# Editing a minibinder against an SRPBCC family protein

Our target was an SRPBCC family protein from a Gammaproteobacteria bacterium.

Target sequence: MQSIRLEQELACPASAVWEIVSDVCRSDWVPMVDAIALDGDVRSFEMAGVGSIQERILEVDHDALRLRYSAISTPANIEHHLATICIVPDGDSCVLQWTTEIAPDQYADTVRGGMQLSIAELRKVLEP

Starting binder: MKFSADEFLYLFLAAYIVRKVQNNENIEDVKYFVKDEEQIERVEYYMKEAGVSEEIVDLVMEKLRKLLQ

Predicted structure:
Amino acid sequence: MQSIRLEQELACPASAVWEIVSDVCRSDWVPMVDAIALDGDVRSFEMAGVGSIQERILEVDHDALRLRYSAISTPANIEHHLATICIVPDGDSCVLQWTTEIAPDQYADTVRGGMQLSIAELRKVLEP
Amino acid sequence: MKFSADEFLYLFLAAYIVRKVQNNENIEDVKYFVKDEEQIERVEYYMKEAGVSEEIVDLVMEKLRKLLQ
Repeated sequence: MQSIRLEQELACPASAVWEIVSDVCRSDWVPMVDAIALDGDVRSFEMAGVGSIQERILEVDHDALRLRYSAISTPANIEHHLATICIVPDGDSCVLQWTTEIAPDQYADTVRGGMQLSIAELRKVLEP
Repeated sequence: MKFSADEFLYLFLAAYIVRKVQNNENIEDVKYFVKDEEQIERVEYYMKEAGVSEEIVDLVMEKLRKLLQ
């Protein structure tokens, strides 16, 4: 099992970033995902070219600005996945902190890549 | 589950890059994943397996090689 941690400084208020991140069905910053459906605490979506994914939303904490979720169905042999996004305010700016636990270890580079591309798309959504 | 880590990555990258190119969007962010010719050829393989037209494959390959210069 590996733990992946990314940090991204963003030149916008934490509330602007949290509004996007806490909207768990918002797909415009999720690469290759055009729509997300939520049923209870499980979000489901098609990742174009790859397949169907389901994730359980474990925590949406509007005070701590923390989202936690876990992949529960994927087209891969993932044994463990747990992700946490925290938005840390810093005046008129903020820091997005994204940690993902992943097993087996061979999926780590793929997961890190997806997180990096998602951050890039998020920055585009924040800077229209 | 069907896909190895490597298959999952390149299936995703191939689809992602094709969509970006078809939408006339840059692919600068791909340089974090595709760093050498071998990886570019892996993307080419998966584009062809997905049935991407020869015209689009050639355009993507040109852009990828230019990106890594």

Every structure and binding outcome here was computed, and none was measured.

## Ala5Leu

According to the prediction, Ala5Leu made the binder worse at holding the target. In the binder's first helix, alanine had rested against target Gln106 and Tyr107, its backbone hydrogen-bonded to Thr110. Leucine touched all three but lost that bond, and binder Phe8 lost contact with Thr110. Perhaps the larger side chain crowded this spot. We kept alanine.

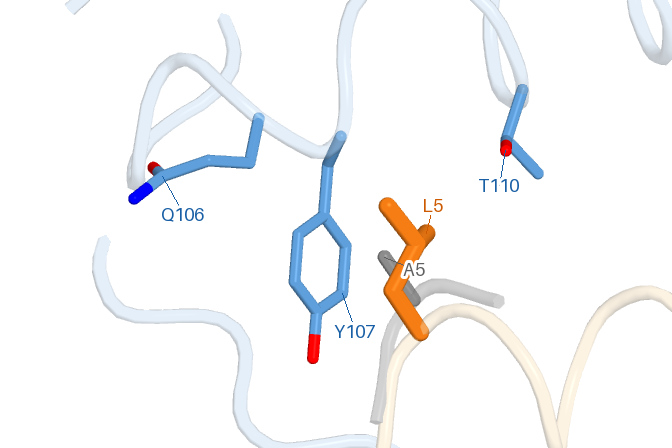
Ala5Leu beside target Gln106, Tyr107 and Thr110, with the old side chain gray, the new one orange and target residues blue. Each close-up shows one of several predicted models, with close polar atoms joined by dashes; the description keeps to bonds found in a majority of the models.

## Phe3Met/Ser4Asn/Asp29Leu

For Phe3Met/Ser4Asn/Asp29Leu, the computed effect on binding was favorable. In the binder's opening loop, Met3 kept phenylalanine's contacts with target Pro75 and Tyr107, reached Val50 and Ala76, and added backbone hydrogen bonds to Asn77. Position 4 stayed peripheral. In the second helix, Leu29 replaced a negative charge near target Glu121 with a nonpolar contact to Leu117.

Both a closer loop fit and relief of repulsion could have helped, but we could not separate them. This became our working design.

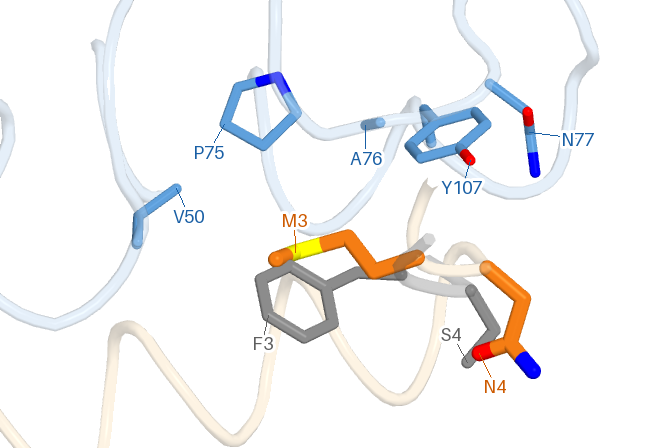
Phe3Met and Ser4Asn with target Val50, Pro75, Ala76, Asn77 and Tyr107.

## Lys2Gln

Binding was evaluated for Lys2Gln, which hurt it in the model. Like lysine, glutamine lay along the target's Pro75, Ala76 and Asn77 loop, and it added a hydrogen bond to the Ala76 backbone. Next door, however, binder Met3 lost a backbone hydrogen bond to Asn77, possibly a poor trade. Lysine stayed.

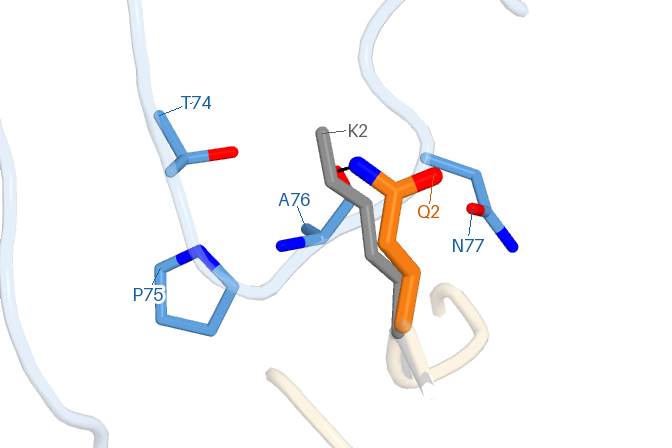
Lys2Gln beside target Thr74, Pro75, Ala76 and Asn77.

## Lys2Ile/Asn4Phe/Tyr32Ser

With Lys2Ile/Asn4Phe/Tyr32Ser, the binder was expected to bind far less avidly. The pose shifted. Ile2 left the Pro75 loop for target Ile53, Ala71, Ile78 and His81, while Phe4 met Gly114. Ser32 only grazed target Gln116, where tyrosine had rested. Binder Met3 lost its hold on Pro75 and Ala76, suggesting that the new nonpolar contacts could not replace the original register. We dropped these edits.

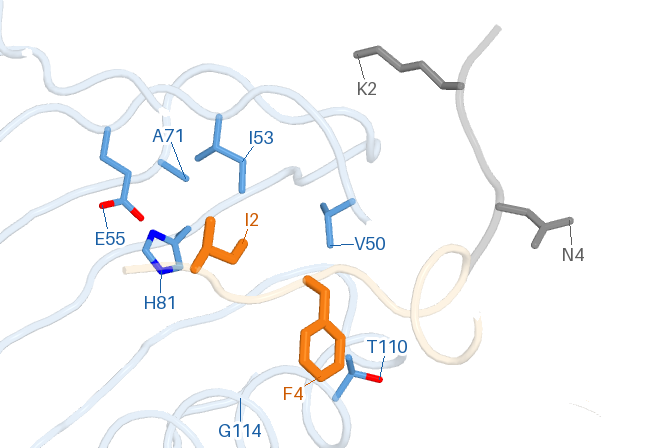
Lys2Ile and Asn4Phe, with the old binder laid onto the new pose, among target Val50, Ile53, Glu55, Ala71, His81, Thr110 and Gly114.

## Ala15Leu/Lys20Arg/Phe33Tyr

As for Ala15Leu/Lys20Arg/Phe33Tyr, predicted binding suffered. Leu15 made firmer contact with target Gly49. Arg20, like lysine, paired with target Glu121 while sitting near positively charged Lys124. Tyr33 hydrogen-bonded to target Gln116 but gave up phenylalanine's contact with Leu117, and binder Met3 lost its bonds to Asn77. Those losses may have outweighed the gains, and the working design stood.

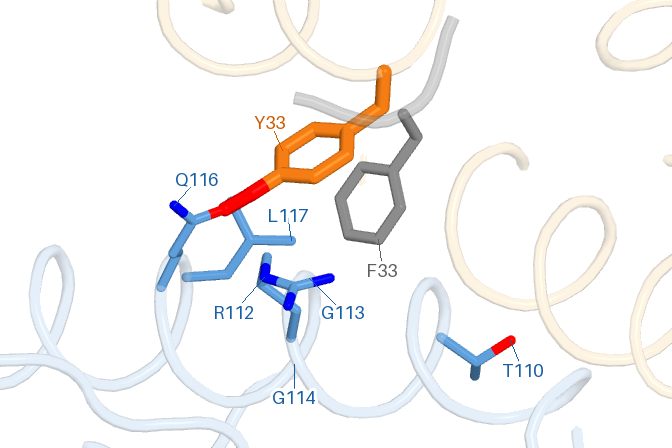
Phe33Tyr near target Thr110, Gly113, Gln116 and Leu117.

## Phe33Val

According to the prediction, the Phe33Val variant bound worse than the working design. Valine still touched target Gly113 and Leu117, but a broad ring probably covers the flat surface around a glycine better. Farther off, binder Met3 lost its bonds to Asn77, and Phe8 left target Tyr107. We kept phenylalanine.

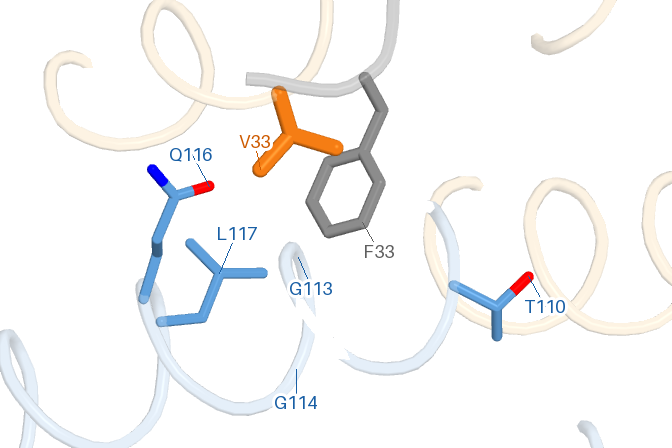
Phe33Val facing target Thr110, Gly113, Gly114, Gln116 and Leu117.

## Lys2Asp

Lys2Asp made the modelled binder worse at holding the target. Lysine had stretched along target Pro75, Ala76 and Asn77, whereas short aspartate only brushed Pro75 and Asn77. Binder Met3 again lost a hydrogen bond to Asn77. Lysine's long carbon chain may have been useful here, and we retained it.

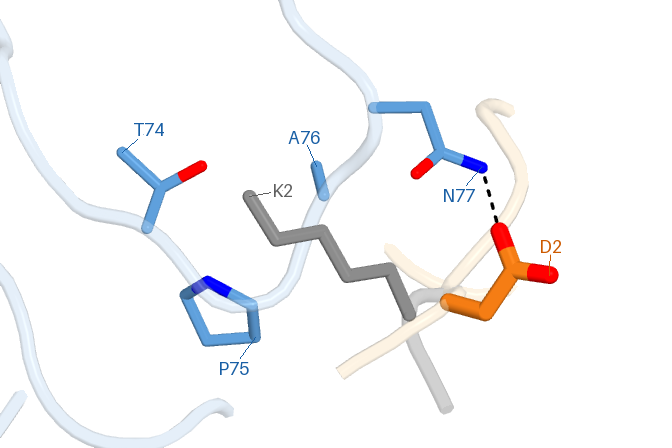
Lys2Asp beside target Thr74, Pro75, Ala76 and Asn77.

## Tyr16Trp/Tyr32Gln/Phe33Asn

The predicted effect of Tyr16Trp/Tyr32Gln/Phe33Asn was unfavorable. Trp16 kept tyrosine's contacts with target Met32 and Leu117, and Gln32 still met target Gln116. Small, polar Asn33, though, lost Leu117 and only skimmed Gly113. That made it the natural suspect, although this candidate could not isolate it. Nothing was carried forward.

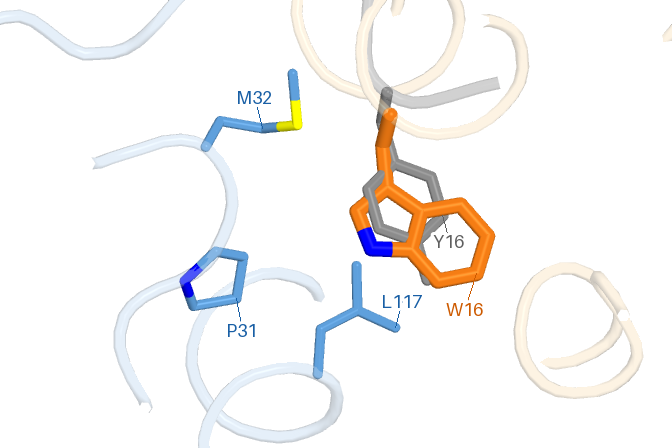
Tyr16Trp against target Pro31, Met32 and Leu117.

## Phe8Gln/Phe12Arg/Arg19Met

We next evaluated Phe8Gln/Phe12Arg/Arg19Met, which badly hurt predicted binding. No reliable pose emerged, so consider what had been removed. Binder Phe8 had nestled among target Val50, Ala76, Tyr107 and Thr110, and Phe12 among Pro31, Met32, Met47, Val50 and Leu117. Arg19 had formed a salt bridge with target Asp34. Polar side chains would plausibly be costly to bury in that largely greasy patch. We discarded the candidate.

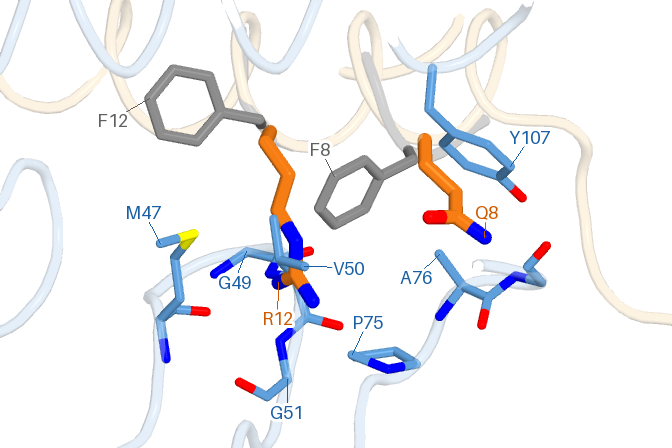
Phe12Arg and Phe8Gln, laid onto the earlier design's pose, near target Met47, Val50, Pro75, Ala76 and Tyr107.

## Leu29Ile

With Leu29Ile, the model suggested less avid binding. Both isomers touched target Leu117, but binder Tyr32 lost contact with Gln116, and Met3 lost its bonds to Asn77. Isoleucine branches closer to the backbone and may have seated the second helix differently. Leucine remained.

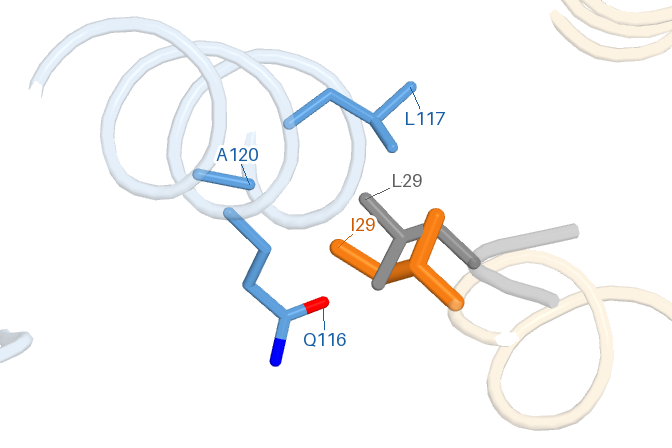
Leu29Ile near target Gln116, Leu117 and Ala120.

## Lys2Glu

When it came to Lys2Glu, computed binding suffered. Glutamate kept target Asn77 but let go of Pro75 and Ala76, and binder Met3 lost a hydrogen bond to Asn77. Glutamine and aspartate had lost that same bond, suggesting that lysine helped position its neighbor. We kept it.

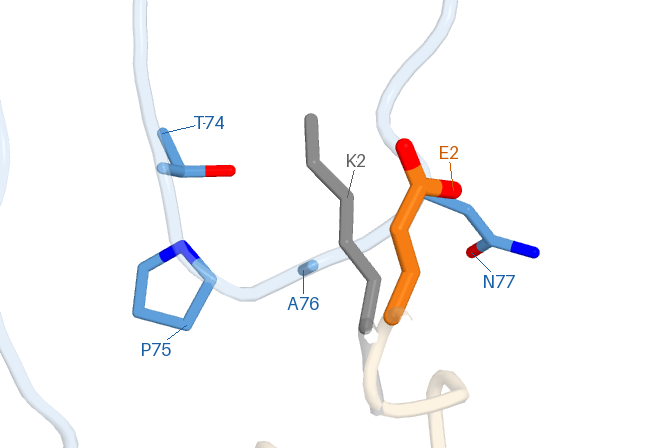
Lys2Glu beside target Thr74, Pro75, Ala76 and Asn77.

## Tyr32Leu

According to the prediction, the Tyr32Leu variant bound better than the working design. Leucine rested against target Gln116 just as tyrosine had, so the contacts did not explain the gain. Its strong preference for helices might have contributed. We carried Leu32 forward.

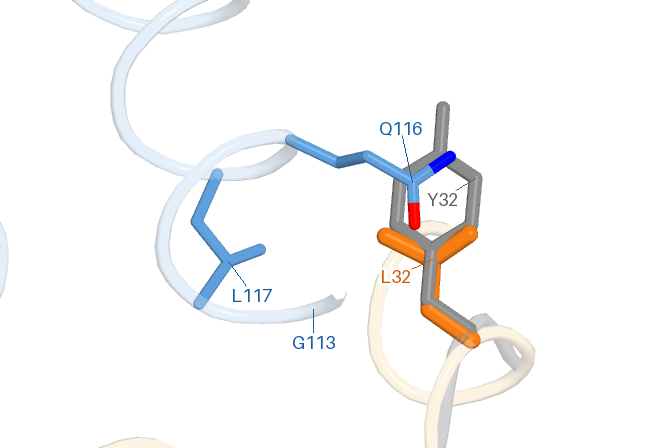
Tyr32Leu beside target Gly113, Gln116 and Leu117.

## Phe8Leu/Leu11Ser/Tyr16Trp

Phe8Leu/Leu11Ser/Tyr16Trp left the modelled binder about as good at holding the target. Leu8 kept target Val50, Tyr107 and Thr110 but lost Ala76. Ser11 hydrogen-bonded to the backbone of target Gly49, which leucine had only grazed, and Trp16 preserved the Met32 and Leu117 contacts. Binder Phe12 gained a backbone bond to Gly49 while Met3 loosened. Gains and losses may have cancelled, and the working design was unchanged.

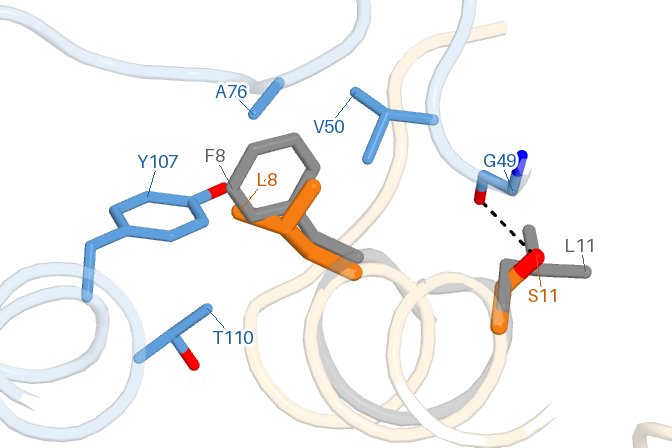
Phe8Leu and Leu11Ser with target Gly49, Val50, Ala76, Tyr107 and Thr110.

## Asn4Thr

For Asn4Thr, the computed effect was essentially neutral. Asparagine had only brushed target Asn77 and Tyr107, and threonine brushed just Tyr107. Binder Met3 lost its bond to the Asn77 backbone, so that bond alone was apparently not decisive. We stayed with asparagine.

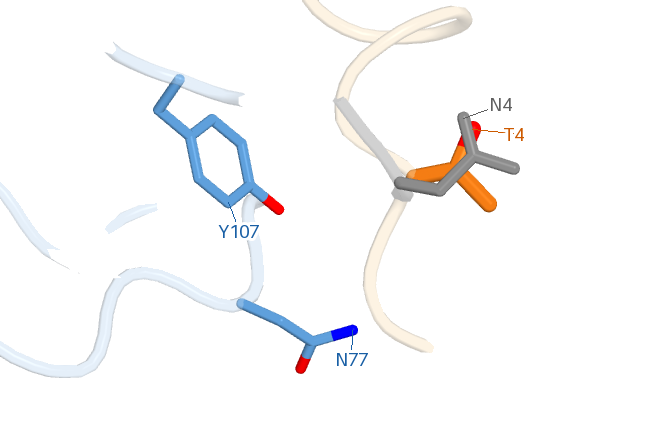
Asn4Thr near target Asn77 and Tyr107.

## Met1Ser/Leu9Arg/Leu11Ser/Tyr16Trp

Binding was evaluated for Met1Ser/Leu9Arg/Leu11Ser/Tyr16Trp, which helped it in the model. Arg9 kept leucine's contact with target Thr110, added a hydrogen bond to it, and formed a salt bridge with Asp109. Position 1 still had no lasting target contact, Ser11 only grazed Gly49, and Trp16 lay against Met32 and Leu117 as tyrosine had. Binder Lys2 and Met3 shed some loop contacts.

Arginine offered the clearest explanation, though it was never tested alone. All four edits entered the working design.

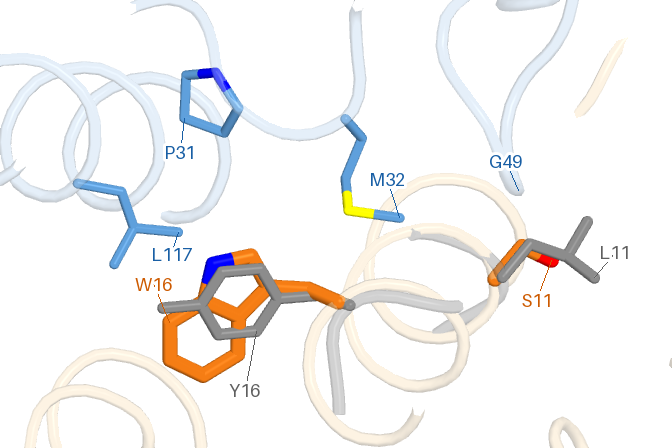
Tyr16Trp and Leu11Ser with target Pro31, Met32, Gly49 and Leu117.

## Ala15Pro

With Ala15Pro, the binder was expected to bind much as before. Alanine had lightly touched target Met32, Ala48 and Gly49, while proline settled against Met32. Proline usually strains a helix, which might have offset the closer contact. We kept alanine.

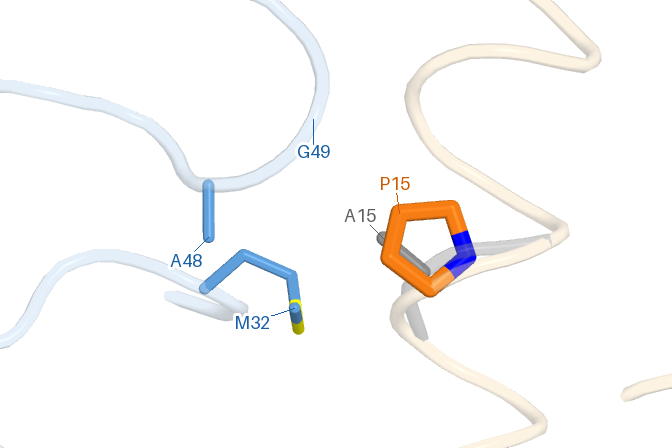
Ala15Pro near target Met32, Ala48 and Gly49.

## Arg9Tyr/Phe12Leu/Arg19Gln/Phe33Arg

In the case of Arg9Tyr/Phe12Leu/Arg19Gln/Phe33Arg, predicted binding suffered greatly. Tyr9 touched target Thr110 and Gly113 but lost the Asp109 salt bridge, and Gln19 lost the one to Asp34. Leu12 no longer reached target Pro31. Arg33 paired with Asp109 but abandoned Thr110, Gly113 and Leu117. One new charge pair apparently could not repay these combined losses, so we dropped the set.

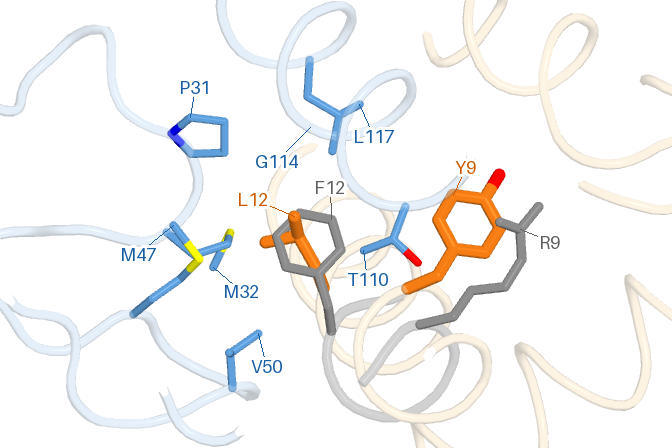
Phe12Leu and Arg9Tyr with target Pro31, Met32, Met47, Val50, Thr110, Gly114 and Leu117.

## Lys2Thr/Ser11Glu/Phe12Leu/Arg19Met

According to the prediction, the Lys2Thr/Ser11Glu/Phe12Leu/Arg19Met variant bound worse than the working design. Thr2 exchanged contacts with target Pro75 and Ala76 for a hydrogen bond to Asn77, while Glu11 stayed peripheral. Leu12 held target Met32 and Val50 but lost Pro31, Met47 and Leu117. Met19 kept Met32 but could not pair with Asp34. A thinner core and a missing salt bridge were plausible causes, and we kept none of these edits.

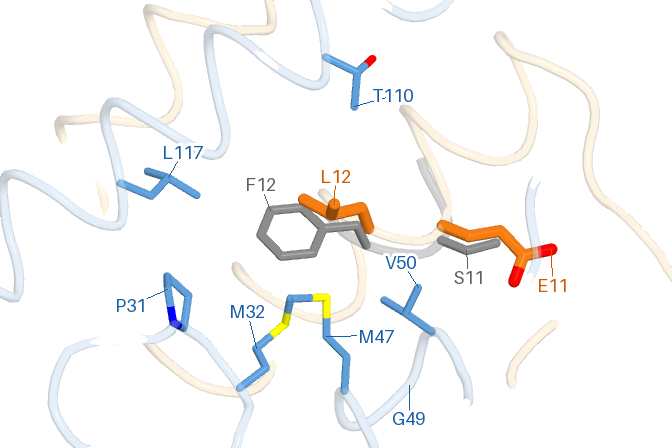
Phe12Leu and Ser11Glu with target Pro31, Met32, Met47, Gly49, Val50, Thr110 and Leu117.

## The final design and what the target wants

The best design overall carried Met1Ser/Phe3Met/Ser4Asn/Leu9Arg/Leu11Ser/Tyr16Trp/Asp29Leu/Tyr32Leu. It was predicted to bind far better than the start, with a confidently modelled interface.

Final binder: SKMNADEFRYSFLAAWIVRKVQNNENIELVKLFVKDEEQIERVEYYMKEAGVSEEIVDLVMEKLRKLLQ

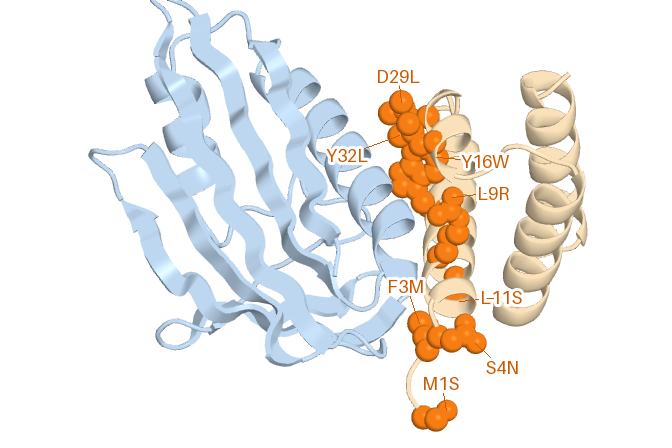
The whole final complex, with the target pale blue, the binder pale orange and side chains that differ from the start as orange spheres.

So what did the predictions favor? At the center, they favored large nonpolar side chains: binder Phe8 and Phe12 over the patch around target Val50, and an aromatic at binder position 16 against target Met32 and Leu117. Leucine at position 8 was tolerated alongside other edits. In the second helix, they favored Leu29 and Phe33 against target Leu117, with Leu32 beside Gln116.

Around that core, the preferred design matched charges, pairing binder Arg9, Arg19 and Lys20 with target Asp109, Asp34 and Glu121, respectively. Binder Lys2 and Met3 followed the target's Pro75 loop, and small Ala5 fitted beside target Tyr107. Binder positions 4, 11 and 15 seemed more forgiving.

The predictions argued against replacing binder Lys2, enlarging Ala5, shrinking Phe33 or swapping Leu29 for isoleucine. More tentatively, since these changes came in groups, they discouraged polar side chains at binder positions 8, 12 and 33, a smaller residue at 12, losing the Arg19 salt bridge, and leaving a negative charge near target Glu121.